# Designing an antibody against a Cro/C1-type HTH DNA-binding domain protein

Target sequence: MAKKELITGNDLSLMMERLGIGINGLAWYWGIDRNTIGNYKRLGKKPLPKQKQFKILIRDLESNVEQVKAEFEETKQQ

Starting antibody Fv, heavy and light variable domains: VH: EVKLLESGPGLVQPSQTLSLTCTVSGFHLLVKGVSWVRQPPGKGLEWIAAIAFDGTKYYNSALKSRLSINRDTSKSQVFLKMNSLQTEDTAIYFCTRIRGRGGIDYWGPGTMVTVSS VL: DIQMTQSPPSLSASLGDKVTITCQASQDIGRYLAWYQQKPGKAPRQLIRYASSLVLGTPSRFSGSGSGRDFSFSISNVASEDIASYYCLQFNSLLTFGAGTKLEIK

Computed backbone of the complex, before any changes:
């Protein structure tokens, strides 16, 4: 059910919790600064910037989360 | 399923502007970035420019003054322009996919550009 | 800008040999280093990412190691299909290739 027009900071936080991906993994996968993700989460009920961008990014992450998490663990191995 | 395909003029004259197009499929430009890498005949690989998923542009510093990278996400296309061409710009130009901190994971077949008077 | 020094520029090996190629970064790049194989007339393909992680489909005779500034790539039990040029790529800040190493079989 896609009644919600805008993705908010809270939606980002809930998505991350549901998928089990932390700030470090998300920053790595999207290639953006960790503090920027933190700032997005702190928006709370306010919408994220670049709505089309984030809708597509979130759908991509949801479709690939287990591969993304496995590759992130790869970056930490010696 | 991921595919990148370069298209360009083949033969150009010195001092002209090179215009290259990369058409991508199997991924969205708003999710993954694209870069350009060139290889002069018989020589090594040289990264020249990139456009990230968020539209941020990056250029090889030695070439930056001659380069412009742009995209049209609705057409799944990335464009490279290089002005003031010289014979040493003769190379195969590859379009590549980049992801955040993952490097280059896919390459197009490349397109040959010859700069000759 | 980060410079990558790759050596040697060329290698000649017998079938079954072990060969080693090195890359040195001008500054610390962590583990953000990949290795590519390019066969004549073809586009390169990624063999190793994050310095040591084999990409799916890379034969186990290929290996990589290192972190920080010094990196090694090895092929054990060199086979005829390994005739290619090999490049490192740093992707910590912008993208920089090493100069490449041409492997020939004698």
């Amino acid at each position: 059910m896609a009644k919600k027009e805008l993705i908010t900071g809270n939606d980002l936080s809930l998505m991350m919790e549901r998928l089990g991906i932390g700030i470090n993994g998300l920053a790595w996968y999207w290639g953006i600064d960790r503090n920027t993700i933190g700032n997005y989460k702190r928006l709370g009920k306010k919408p994220l910037p670049k709505q089309k961008q984030f809708k597509i990014l979130i759908r991509d992450l949801e479709s690939n989360v287990e591969q993304v998490k496995a590759e992130f663990e790869e970056t930490k191995q010696q | 399923e991921v595919k990148l395909l370069e298209s360009g003029p083949g033969l150009v004259q010195p001092s002209q502007t090179l215009s290259l197009t990369c058409t991508v499929s199997g991924f969205h430009l708003l999710v993954k970035g694209v870069s350009w890498v060139r290889q002069p005949p018989g020589k090594g690989l040289e990264w020249i420019a990139a456009i990230a998923f968020d539209g941020t542009k990056y250029y090889n510093s030695a070439l930056k003054s001659r380069l412009s990278i742009n995209r049209d996400t609705s057409k799944s296309q990335v464009f490279l322009k290089m002005n003031s061409l010289q014979t040493e710009d003769t190379a195969i130009y590859f379009c590549t996919r980049i992801r955040g901190r993952g490097g280059i994971d896919y390459w197009g077949p490349g397109t040959m550009v010859t700069v000759s008077s | 800008d980060i410079q990558m020094t790759q050596s040697p520029p060329s290698l000649s090996a017998s079938l079954g040999d072990k060969v080693t190629i090195t890359c040195q970064a001008s500054q610390d790049i962590g583990r953000y280093l990949a290795w590519y194989q390019q066969k004549p007339g073809k586009a390169p393909r990624q063999l190793i990412r994050y310095a040591s992680s084999l990409v799916l489909g890379t034969p186990s005779r290929f290996s990589g190691s290192g972190s920080g500034r010094d990196f090694s790539f090895s092929i054990s039990n060199v086979a005829s299909e390994d005739i290619a040029s090999y490049y490192c790529l740093q992707f910590n800040s912008l993208l920089t290739f090493g100069a490449g190493t041409k492997l020939e079989i004698k």

The site on this helix-turn-helix protein takes in target Trp28 to Trp30, a helical stretch from Lys52 to Asp60, and the end of the chain from Glu71 to Gln78. Antibody residues are labelled heavy or light and numbered sequentially along each chain. Every interface here is model-generated, and every binding effect is computed from it rather than measured. Each mutant is compared with the parent, the best design so far.

## The target's hydrophobic patch and tail

Heavy Phe53 rests against target Trp30, Ile32, Gln53 and Leu57. What does changing heavy Phe53 to Ile do?

Prediction: binding is stronger, and this mutant becomes the parent. Ile keeps the hydrophobic contacts, and its backbone hydrogen-bonds to target Gln53. A compact, branched side chain may let the loop settle better.

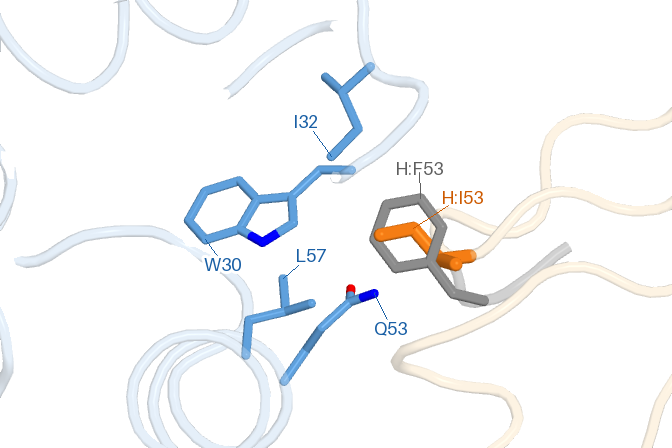
Heavy Phe53 to Ile beside target Trp30, Ile32, Gln53 and Leu57, with the old side chain gray, the new one orange and the target blue. Dashes in these pictures mark polar contacts in a single prediction; a bond that most other predictions lack is treated as absent in the text.

Light Arg31 hydrogen-bonds to the backbone of target Gln77 and touches Gln77 and Gln78. How does light Arg31 to Phe fare?

Prediction: binding is much weaker. Phe retains only the contact with Gln78. Its ring cannot donate a hydrogen bond, which probably matters against this polar tail.

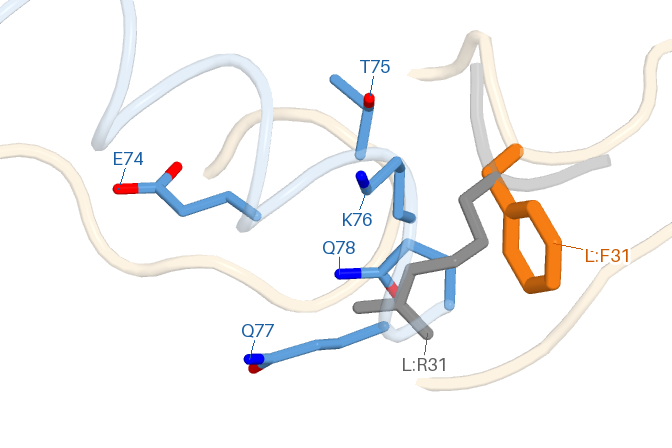
Light Arg31 to Phe beside target Glu74 through Gln78.

In the heavy chain, His28 touches target Ile56, Leu30 and Ile53 make backbone hydrogen bonds to target Gln53, and Lys32 hydrogen-bonds to target Tyr29. What if heavy His28 to Asp, Leu30 to Glu, Lys32 to Phe and Ile53 to Lys come together?

Prediction: the mutant binds far more weakly, and the model cannot place it reliably. Burying charges against a largely hydrophobic patch is a plausible cause, though no single substitution can be blamed.

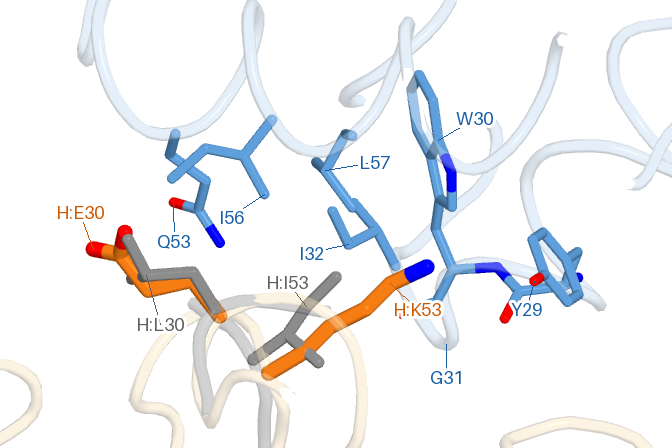
Heavy Ile53 to Lys and Leu30 to Glu, laid onto the parent's pose near target Trp30, Gln53, Ile56 and Leu57.

## Light CDR2 and the acidic helix

Light Tyr50 hydrogen-bonds to target Glu71 and lies against Glu71, Glu74 and Thr75. What follows from light Tyr50 to Arg?

Prediction: binding weakens sharply, with no dependable pose. Although Arg complements the glutamates in charge, the position seems to need Tyr's flat ring and hydroxyl.

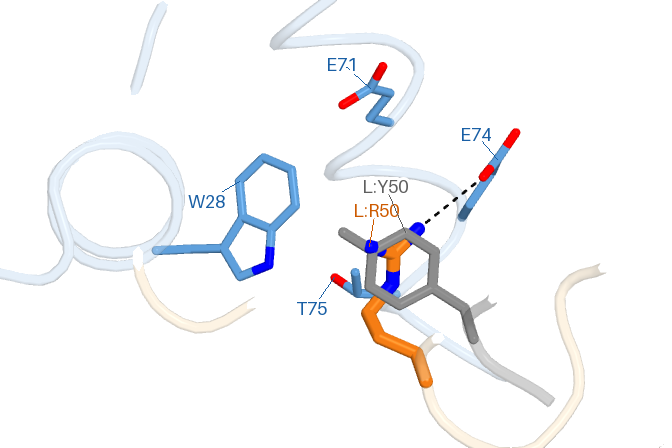
Light Tyr50 to Arg beside target Trp28, Glu71, Glu74 and Thr75.

Light Ser53 only grazes target Glu74. What is the effect of light Ser53 to Glu?

Prediction: binding is weaker. The new carboxylate sits close to Glu74, and repulsion is the likely cost. Light Arg49 also loses its salt bridge to Glu74, and heavy Lys32 its hydrogen bond to target Tyr29.

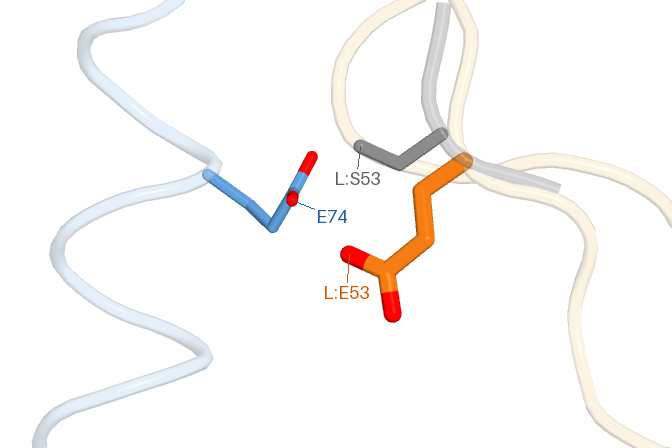
Light Ser53 to Glu beside target Glu74.

## Heavy CDR1 and the surrounding loops

Heavy Leu30 meets target Gln53 and heavy Lys32 bonds to target Tyr29, while heavy Thr56 and light Asn92 make no lasting target contact. What comes of combining heavy Leu30 to Phe, Lys32 to Phe and Thr56 to Asn with light Asn92 to Asp?

Prediction: this mutant binds more strongly, and all its substitutions pass into the new parent. Heavy Phe30 spreads across target Lys52, Gln53 and Ile56, keeping the backbone hydrogen bond. Heavy Phe32 just brushes Tyr29, and the other new residues still lack steady contacts. Elsewhere, heavy Arg101 gains a backbone hydrogen bond to target Trp28. Broader packing may help, but the credit belongs to the set.

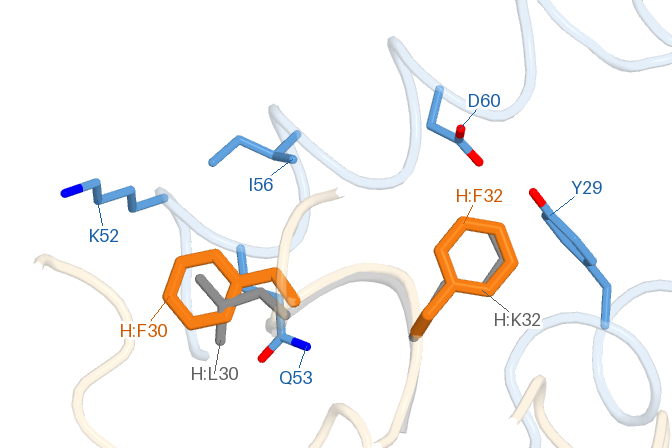
Heavy Leu30 to Phe and Lys32 to Phe beside target Tyr29, Lys52, Gln53, Ile56 and Asp60.

Heavy Arg101, in CDR3, hydrogen-bonds through its backbone to target Trp28. How does heavy Arg101 to Leu compare?

Prediction: binding falls steeply, and the pose becomes uncertain. Leu has the same backbone, so those bonds alone do not explain it. Arg's length or charge may help position the loop.

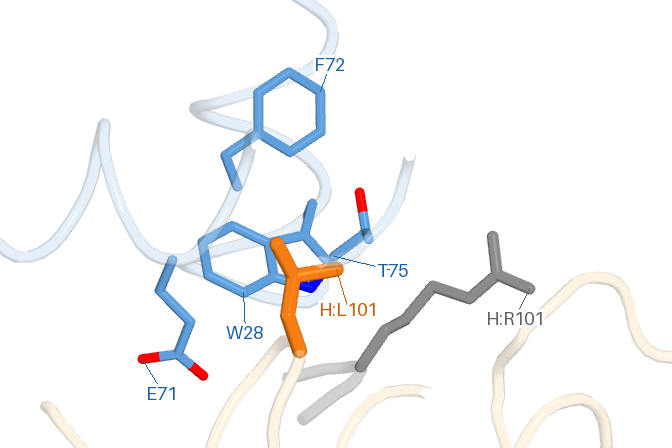
Heavy Arg101 to Leu, laid onto the parent's pose near target Trp28, Glu71, Phe72 and Thr75.

Light Ser53 now rests against target Glu74. What happens with light Ser53 to Phe?

Prediction: the mutant binds more weakly. Phe touches both Glu74 and Gln77, and light Arg31 gains a hydrogen bond to the Glu74 backbone, so the contacts do not account for the loss. Since Glu also weakens predicted binding, this polar edge may prefer a small residue.

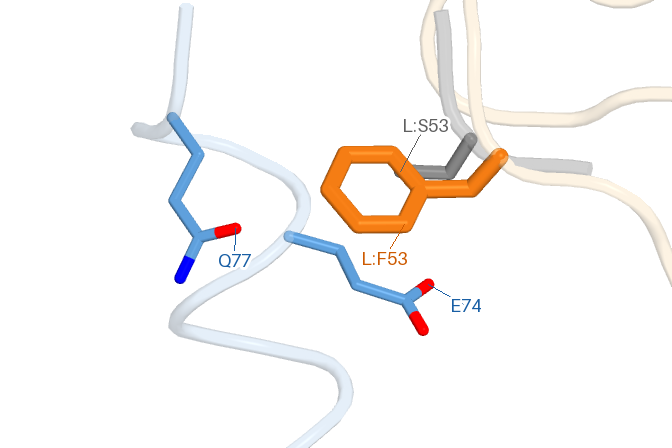
Light Ser53 to Phe beside target Glu74 and Gln77.

Heavy Phe30 covers target Lys52, Gln53 and Ile56. Where does heavy Phe30 to Thr lead?

Prediction: to much weaker binding. Thr reaches only Gln53 and loses the backbone hydrogen bond, while heavy Asp54 loses its bond to target Lys50. A large hydrophobic side chain seems needed to span this helix face.

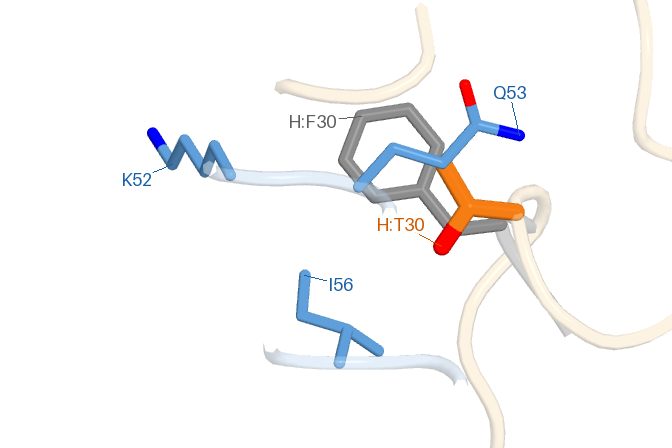
Heavy Phe30 to Thr beside target Lys52, Gln53 and Ile56.

## Heavy CDR3 around target Trp28

Heavy Gly100 skims target Trp28 through Gly31. What does heavy Gly100 to Leu bring?

Prediction: binding is much stronger, making this the parent. Leu itself only grazes target Gly31. Heavy Arg99 gains packing against target Trp28, but light Tyr50 loses it, and the backbone-to-backbone bond from heavy Arg101 to Trp28 disappears, as does the bond from heavy Asp54 to target Lys50. These contacts do not explain so large a gain; replacing a flexible Gly may steady the loop.

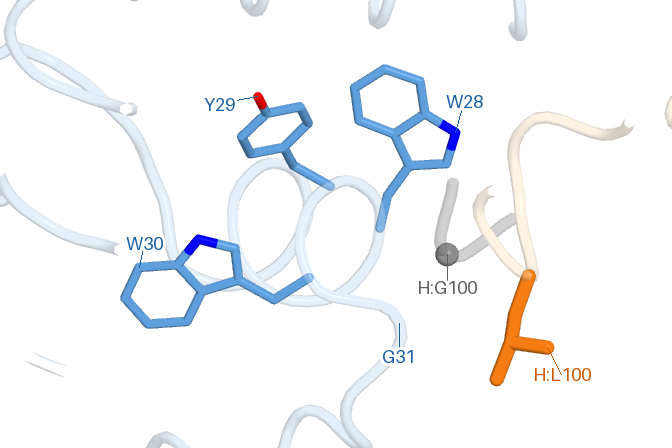
Heavy Gly100 to Leu beside target Trp28, Tyr29, Trp30 and Gly31.

Heavy Arg101 lies against target Trp28 and still has a backbone hydrogen bond to it. What about heavy Arg101 to Gln?

Prediction: binding is far weaker. Gln keeps the packing but loses the bond. Light Tyr32 gains contact with target Thr75, while light Arg31 leaves target Gln78. As with Leu, a shorter, neutral residue appears to be a poor stand-in, perhaps because a positive charge pairs well with Trp's ring.

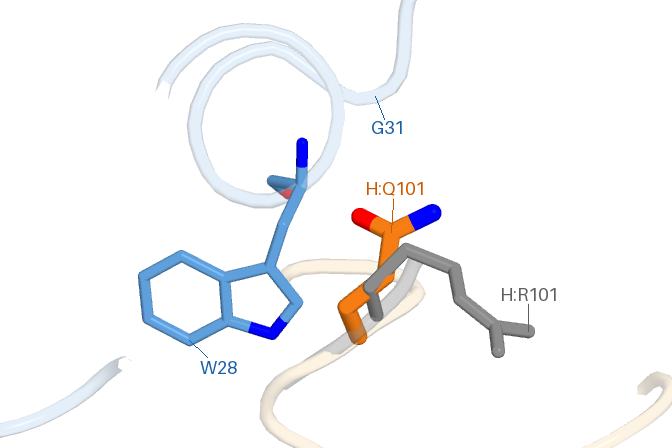
Heavy Arg101 to Gln beside target Trp28 and Gly31.

Heavy Arg99 nestles against target Trp28 and Tyr29 and forms a salt bridge with Glu71. How does heavy Arg99 to Phe turn out?

Prediction: binding drops greatly, and no convincing pose emerges. Phe could pack against aromatic rings but cannot pair with Glu71, which likely explains the loss.

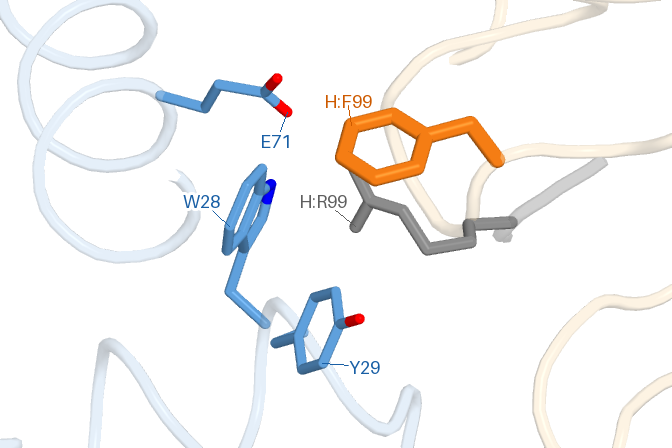
Heavy Arg99 to Phe beside target Trp28, Tyr29 and Glu71.

Heavy Arg101 contacts target Trp28, light Tyr32 brushes target Trp28 and Thr75, light Tyr50 bonds to target Glu71, and light Ser53 touches target Glu74. What results from heavy Arg101 to Tyr together with light Tyr32 to Thr, Tyr50 to Lys and Ser53 to His?

Prediction: far weaker binding, without a trustworthy placement. The effects cannot be separated, but the mutant removes both heavy Arg101 and light Tyr50, each already sensitive to substitution on its own.

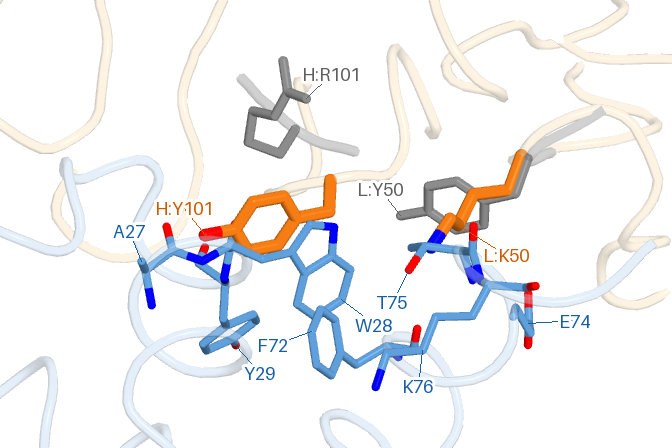
Light Tyr50 to Lys and heavy Arg101 to Tyr, laid onto the parent's pose near target Trp28, Tyr29, Glu74 and Thr75.

## The helix bearing target Leu57 and Asp60

Heavy Val31 sits against target Asp60. What does heavy Val31 to His do?

Prediction: binding is much weaker, and the model settles on no clear pose. His could in principle bond to Asp60, but its ring may be too bulky for the space.

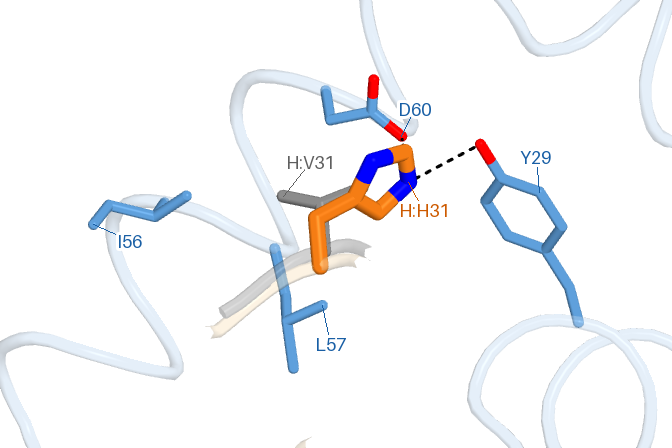
Heavy Val31 to His beside target Tyr29, Ile56, Leu57 and Asp60.

Heavy Ile53 presses on target Trp30 and Leu57, with a backbone hydrogen bond to target Gln53. How does heavy Ile53 to Met fare?

Prediction: binding weakens. The contacts are unchanged and offer no explanation. Ile's branched shape may fit better than either flexible Met or the original, larger Phe.

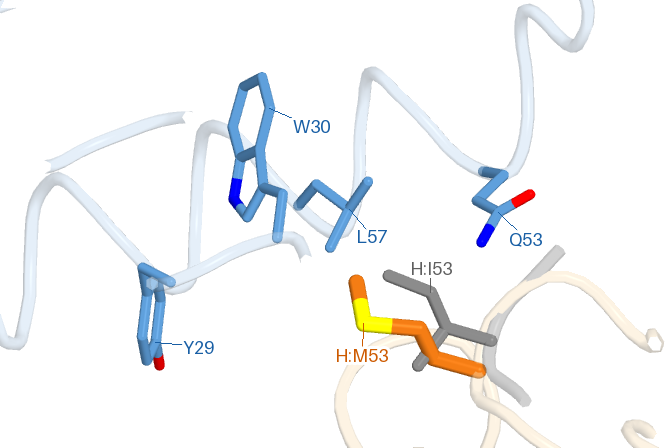
Heavy Ile53 to Met beside target Tyr29, Trp30, Gln53 and Leu57.

## What this target wants

The best design carries heavy Phe30, Phe32, Ile53, Asn56 and Leu100, plus light Asp92. Its predicted binding is much stronger than the starting antibody's, and its interface is modelled with confidence.

Final sequences: VH: EVKLLESGPGLVQPSQTLSLTCTVSGFHLFVFGVSWVRQPPGKGLEWIAAIAIDGNKYYNSALKSRLSINRDTSKSQVFLKMNSLQTEDTAIYFCTRIRLRGGIDYWGPGTMVTVSS VL: DIQMTQSPPSLSASLGDKVTITCQASQDIGRYLAWYQQKPGKAPRQLIRYASSLVLGTPSRFSGSGSGRDFSFSISNVASEDIASYYCLQFDSLLTFGAGTKLEIK

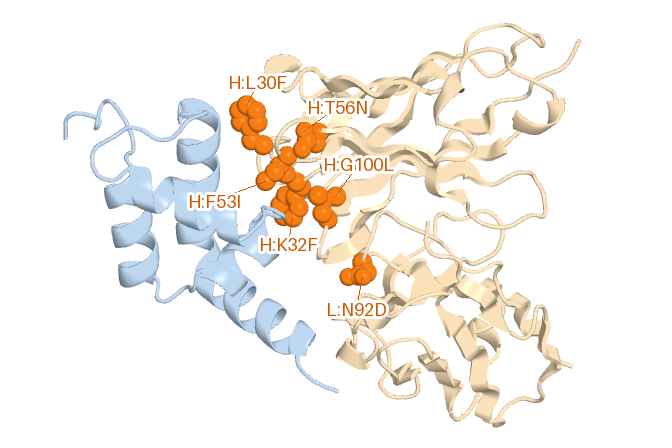
The whole final complex, with the target pale blue, the antibody pale orange and side chains that differ from the start as orange spheres.

On the hydrophobic patch, the predictions favor a large nonpolar residue at heavy 30 across target Lys52, Gln53 and Ile56, a small Val at heavy 31, and branched Ile at heavy 53 against target Trp30 and Leu57. Around target Trp28 and Glu71, they favor Arg at heavy 99 and 101, with Leu rather than Gly between them.

Along the acidic helix and tail, they favor Tyr at light 50, a small Ser at light 53 and a hydrogen-bonding Arg at light 31. Light Arg49 also forms salt bridges with target Glu71 and Glu74, though it is never varied.

The predictions argue against loading the hydrophobic patch with charges, placing an acid beside target Glu74, adding bulk at heavy 31 or light 53, and trading the tested arginines for neutral residues.